# Fitting a minibinder to TP53RK-binding protein

This site on TP53RK-binding protein mixes nonpolar side chains with acids, bases and hydroxyl groups on a mostly helical surface. A binder has to cover the greasy parts without burying polar groups that have no partner.

Target sequence: MKIFEVNGDTLALSLYSDVTNSKELLESMQARTLEPEVAFLNASLIPDVFPVLAAAHKTLVSKLRESLTTRTLHSELVYNYSGSKHITESLKRCGISESSTYVLAARFSASLDEMKAVEKLINGKEIDLEELGARADQAQIQKHYKISSQELGISSLTDAITCRIASRDAL

Starting 74-residue binder: SKDDYKTPEGFEQRIKNVVIKYKLFDEYLEFSAAGVSLDEFIKYLREKYKDDANVQKIIDKFDKKQRKLERAAQ

All structures and outcomes here are computed, and none has been tested in the laboratory. Each mutant is made from and compared with the incumbent, the best design so far. Residues belong to the binder unless marked as the target's. The starting design has no reliable placement on the target, so its contacts are unknown.

## Helix 1 and the preceding loop

Problem 1. What follows from asparagine in place of Arg14 and histidine in place of Leu29, both in helix 1?

Solution. Computed binding goes down. Placement stays uncertain, so no contact explains the loss.

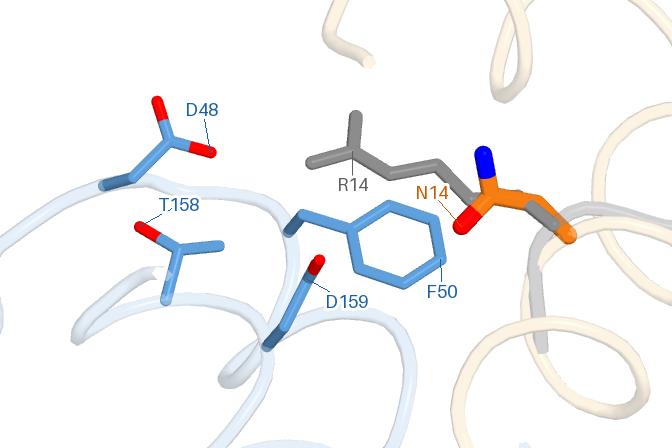
Asparagine in place of Arg14 near target Phe50 and Asp159, with the old side chain gray, the new orange and target residues blue. Throughout, dashed lines are the polar contacts of just the one model drawn; only those that persist from model to model count as bonds in the text.

Problem 2. Phenylalanine in place of Tyr5 removes a hydroxyl from the loop. What happens?

Solution. Predicted binding holds level, and the binder still has no settled position.

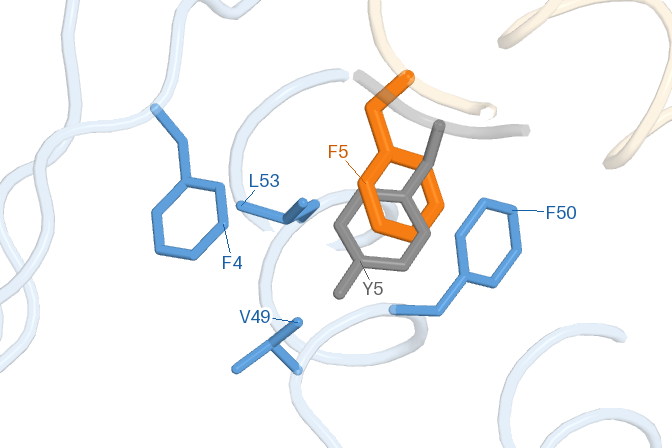
Phenylalanine in place of Tyr5, near target Val49 and Phe50.

Problem 3. How does small, polar serine in place of Val19, in helix 1, fare?

Solution. Computed binding hardly moves. Ser19 makes no lasting contact with the target.

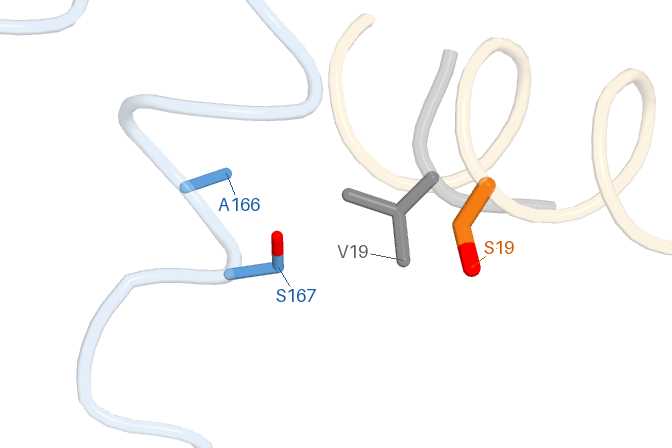
Serine in place of Val19, near target Ala166 and Ser167.

Problem 4. Isoleucine in place of Val18 adds a carbon next door. What results?

Solution. Modelled binding is much the same, and Ile18 finds no consistent partner in this mutant.

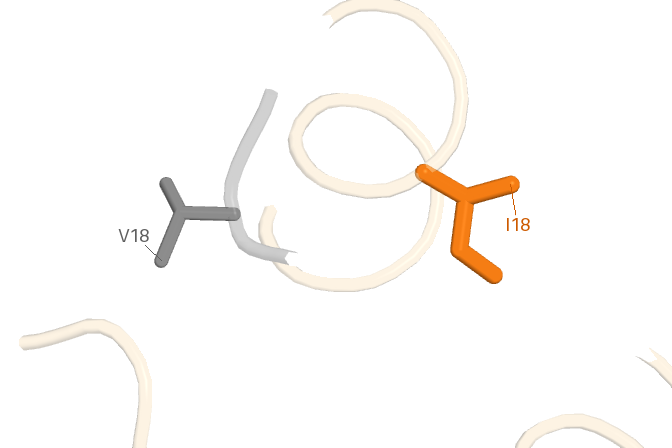
Isoleucine in place of Val18, with the old binder superimposed on the new pose.

Problem 5. What about making both positions polar, with histidine in place of Val18 and asparagine in place of Val19?

Solution. The pair is predicted to impair binding. Lost nonpolar surface may matter, but no dependable structure confirms this.

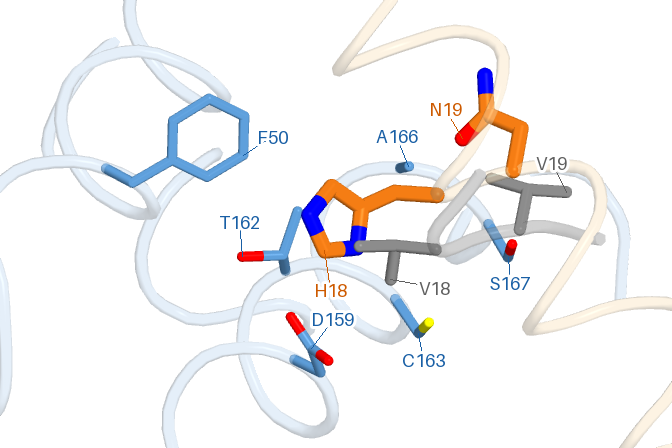
Histidine in place of Val18 and asparagine in place of Val19, near target Cys163 and Ala166.

Problem 6. Earlier in helix 1, what do valine in place of Phe11 and arginine in place of Ile15 do?

Solution. Computed binding drops. With placement unresolved, either the missing ring or the added charge could be responsible.

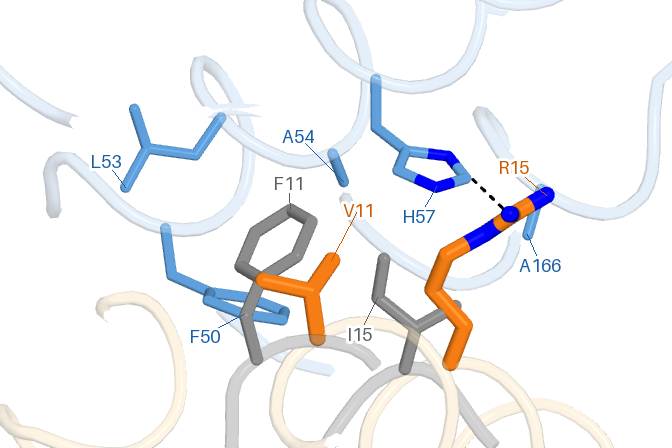
Valine in place of Phe11 and arginine in place of Ile15, near target Phe50 and His57.

Problem 7. Leucine in place of Phe11 removes a ring, while tyrosine in place of Arg14 adds one. What is the net effect?

Solution. Predicted binding is about unchanged. Neither new side chain engages the target steadily.

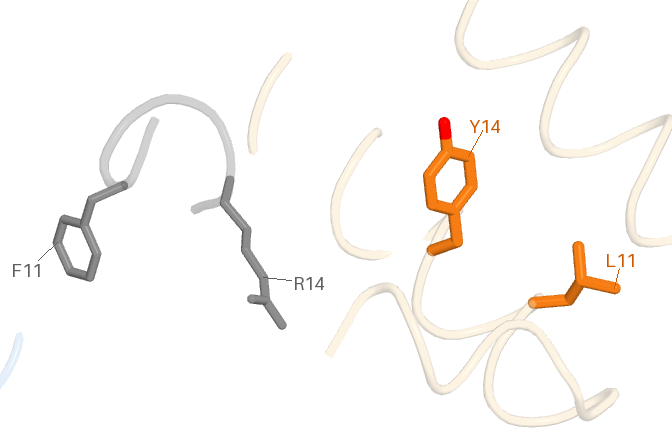
Leucine in place of Phe11 and tyrosine in place of Arg14, with the old binder superimposed on the new pose.

## Helix 3 and the middle of helix 1

Problem 8. Serine in place of Asp60 takes a charge off helix 3. How does the design respond?

Solution. Computed binding stays roughly where it was, with no persistent target contact from Ser60.

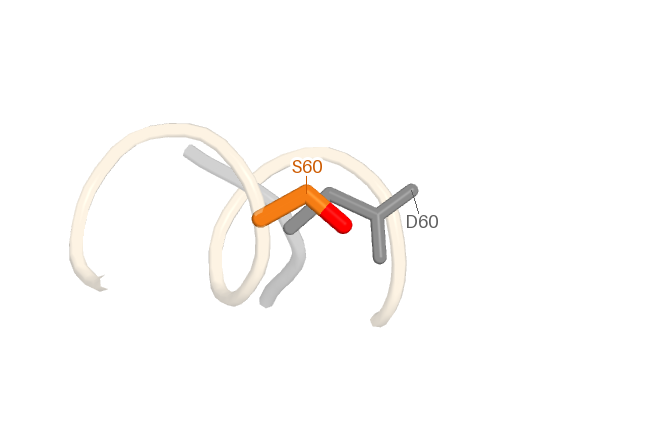
Serine in place of Asp60, with no target residue close enough to draw.

Problem 9. What comes of leucine in place of Phe25, in helix 1, with serine in place of Phe62, in helix 3?

Solution. Removing both rings lowers computed binding. The complex is too uncertain to show why.

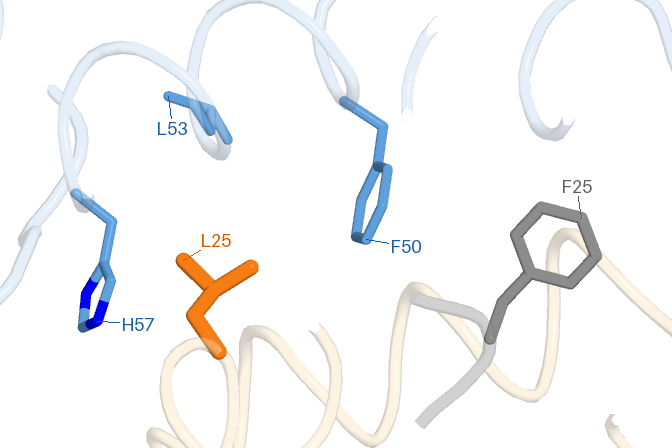
Leucine in place of Phe25 near target Phe50 and His57, with the old binder superimposed on the new pose.

Problem 10. Histidine in place of Tyr22 gives helix 1 a smaller ring. What follows?

Solution. Computed binding goes up sharply, and this mutant replaces the starting design as incumbent. The binder now has a defined position, with His22 hydrogen-bonding to target Glu151 and Ser155 and resting against target Glu151, Ala160 and Cys163. Its compact ring, able to donate and accept hydrogen bonds, probably suits a polar niche too tight for tyrosine.

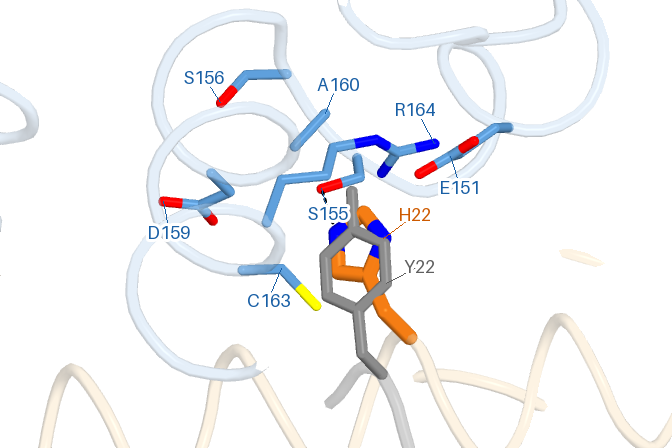
Histidine in place of Tyr22, among target Glu151, Ser155, Ala160 and Cys163.

Problem 11. Phe62, in helix 3, has no regular partner on the target. What does leucine in place of Phe62 do?

Solution. It is predicted to impair binding, although Leu62 reaches target Ile154. Perhaps the larger ring supports the binder's own fold.

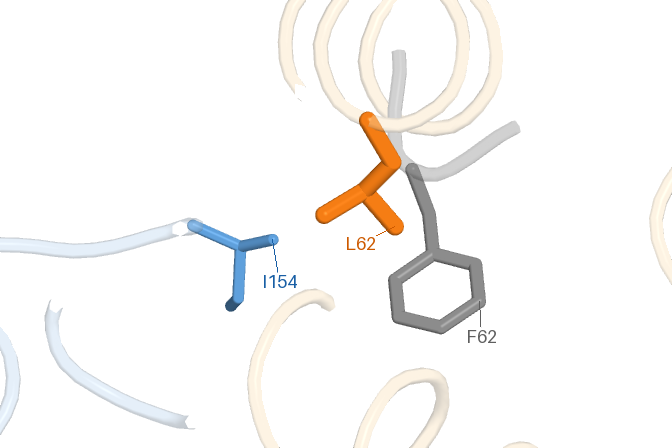
Leucine in place of Phe62, beside target Ile154.

Problem 12. Val18 lies against target Asp159, Thr162 and Cys163. How does leucine in place of Val18 compare?

Solution. Computed binding falls steeply. Leu18 keeps target Asp159 and Thr162 but loses Cys163. Elsewhere, Ile15 leaves target Ala54, His22 leaves target Ala160, and Lys21 shifts its hydrogen bond from target Ser155 to the backbone of target Ile154. Tyr5 gains target Phe4, and Arg14 forms a salt bridge with target Asp159. Leucine branches farther from the backbone than valine, and that shape seems to displace the helix.

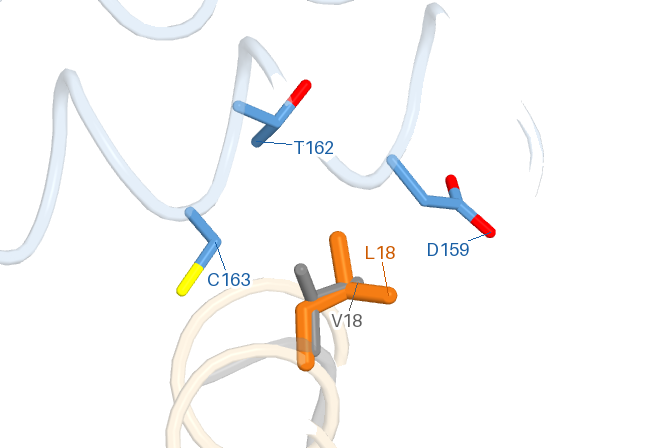
Leucine in place of Val18, beside target Asp159, Thr162 and Cys163.

Problem 13. Phe25 covers target Gln150, Glu151 and Ile154, and Lys65 of helix 3 also meets that isoleucine. What happens with glutamine in place of Phe25 and glutamate in place of Lys65?

Solution. Predicted binding goes far down, and the binder loses its defined position. Uncovering target Ile154 and adding an acid near an acidic surface are both plausible causes that this pair cannot separate.

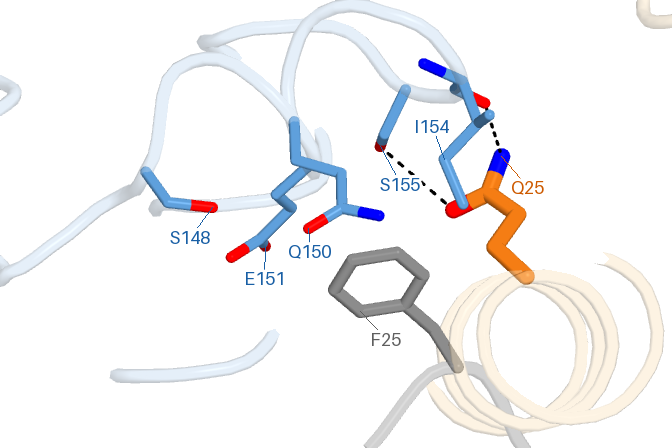
Glutamine in place of Phe25, near target Gln150, Glu151 and Ile154.

Problem 14. His22 hydrogen-bonds to target Glu151 and Ser155. What is the effect of glutamate in place of His22?

Solution. The change is predicted to impair binding severely. Glu22 still bonds to target Ser155 and touches target Glu151 and Cys163, while Phe62 gains target Ile154. However, the new acid sits close to target Glu151, so repulsion likely replaces a hydrogen bond.

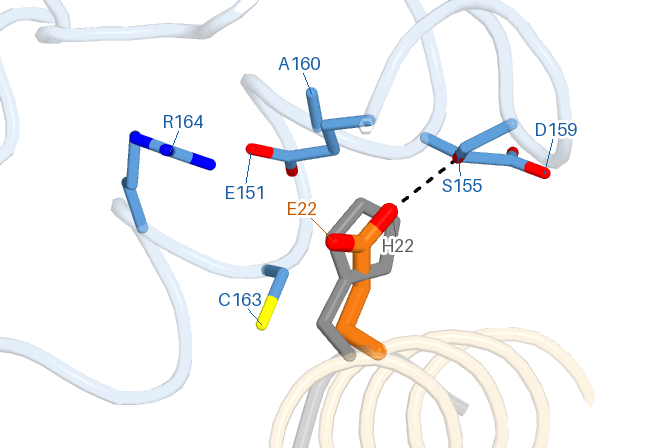
Glutamate in place of His22, near target Glu151, Ser155 and Cys163.

## The helix 1 face along target Phe50 and Asp159

Problem 15. Glu12 only grazes target His57, and Val18 contacts target Asp159, Thr162 and Cys163. What do leucine in place of Glu12 and isoleucine in place of Val18 bring?

Solution. Computed binding goes up, and both changes join His22 in the incumbent. Leu12 settles against target His57, and Ile18 keeps valine's partners. Either may help through fuller nonpolar packing. Isoleucine alone was neutral in mutant 4, but that design lacked His22, so the credit stays unassigned.

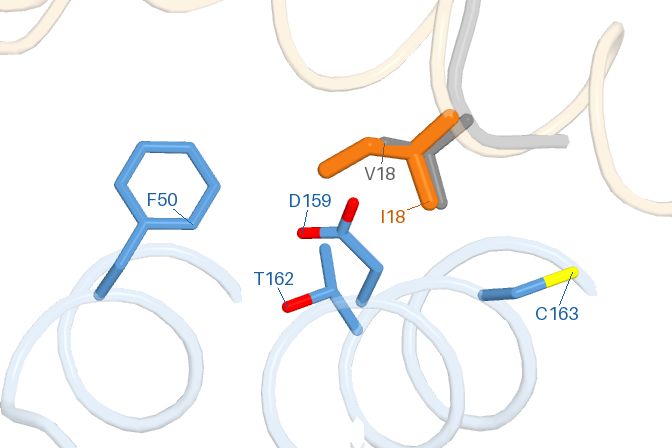
Isoleucine in place of Val18, near target Asp159, Thr162 and Cys163.

Problem 16. Ile15 touches target Phe50 and Ala54, and Leu69 of helix 3 touches target Gly153. What about tryptophan in place of Ile15 with tyrosine in place of Leu69?

Solution. Modelled binding suffers a large loss. Trp15 keeps target Ala54 but trades target Phe50 for His57 and Ala166, while Tyr69 moves to target Gln150. Leu12 loses target His57, Ile18 gains target Phe50, and Arg14 pairs with target Asp159. One or both rings probably crowd the interface.

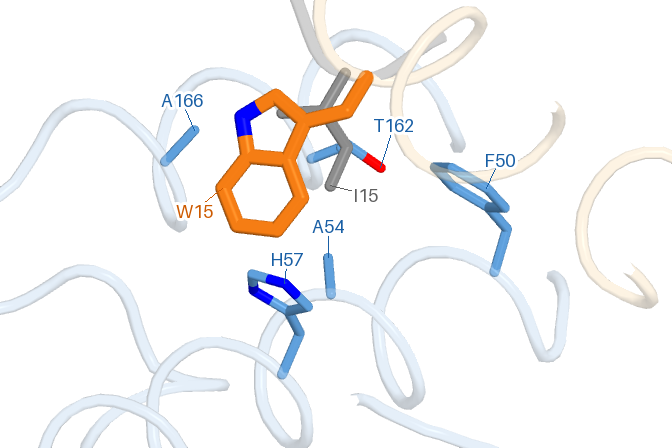
Tryptophan in place of Ile15, near target Ala54, His57 and Ala166.

Problem 17. Arg14 leans on target Phe50. How does tryptophan in place of Arg14 fare?

Solution. Computed binding plunges, and no reliable placement remains. A rigid ring may fit this interface less well than flexible arginine. Tyrosine passed without net effect in mutant 7, but its parent had no defined interface to disturb.

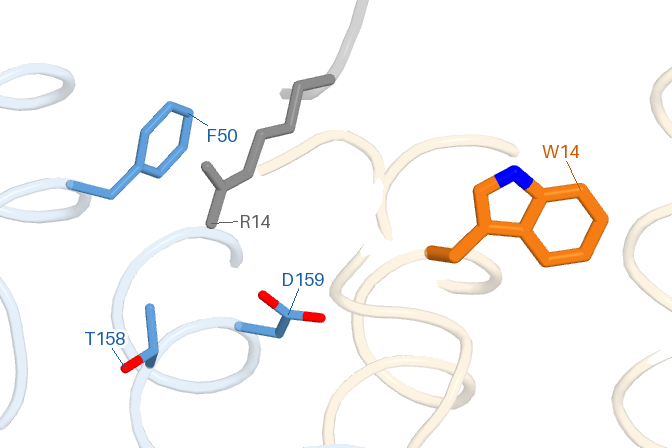
Tryptophan in place of Arg14, superimposed on the earlier pose near target Phe50 and Asp159.

Problem 18. Ile18 sits against target Asp159, Thr162 and Cys163. What results from asparagine in place of Ile18?

Solution. It is predicted to impair binding greatly. Asn18 touches target Asp159 and hydrogen-bonds to its backbone, and Arg14 forms a salt bridge with the same residue. These gains apparently cannot repay the packing lost at target Thr162 and Cys163.

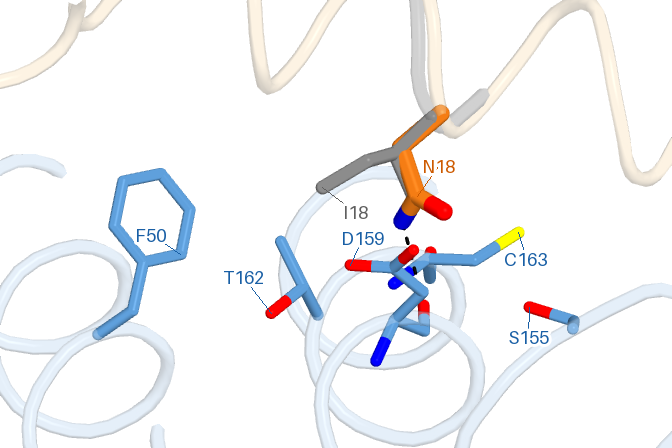
Asparagine in place of Ile18, near target Asp159, Thr162 and Cys163.

## The whole interface

The best design is mutant 15, with leucine in place of Glu12, isoleucine in place of Val18 and histidine in place of Tyr22. Its computed binding is far above that of the start, and its interface is predicted with confidence.

Final sequence: SKDDYKTPEGFLQRIKNIVIKHKLFDEYLEFSAAGVSLDEFIKYLREKYKDDANVQKIIDKFDKKQRKLERAAQ

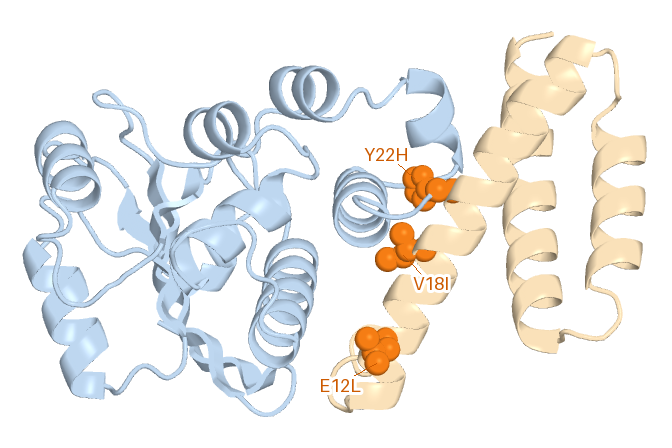
The final complex, with the target pale blue, the binder pale orange and side chains that differ from the start as orange spheres.

The predictions favor an interface carried by helix 1. Position 22 wants histidine, which links target Glu151 and Ser155. Position 18 wants a nonpolar side chain branched at its first carbon, valine or isoleucine, against target Thr162 and Cys163. Between them, positively charged Lys21 bonds to target Ser155 and Asp159.

Packing flanks this centre. On one side, Tyr5, Phe11, Leu12, Ile15 and the long chain of Arg14 cover the patch formed by target Phe50, Leu53, Ala54 and His57. On the other, aromatic Phe25 joins Lys65 and Leu69 of helix 3 around target Gly153 and Ile154.

The predictions argue against glutamate or tyrosine at 22, leucine or polar residues at 18, tryptophan at 14 and leucine at 62. They also disfavor enlarging 15 and 69 together, or combining a polar 25 with an acidic 65. An extra hydrogen bond or salt bridge appears to be a poor trade when it costs close packing.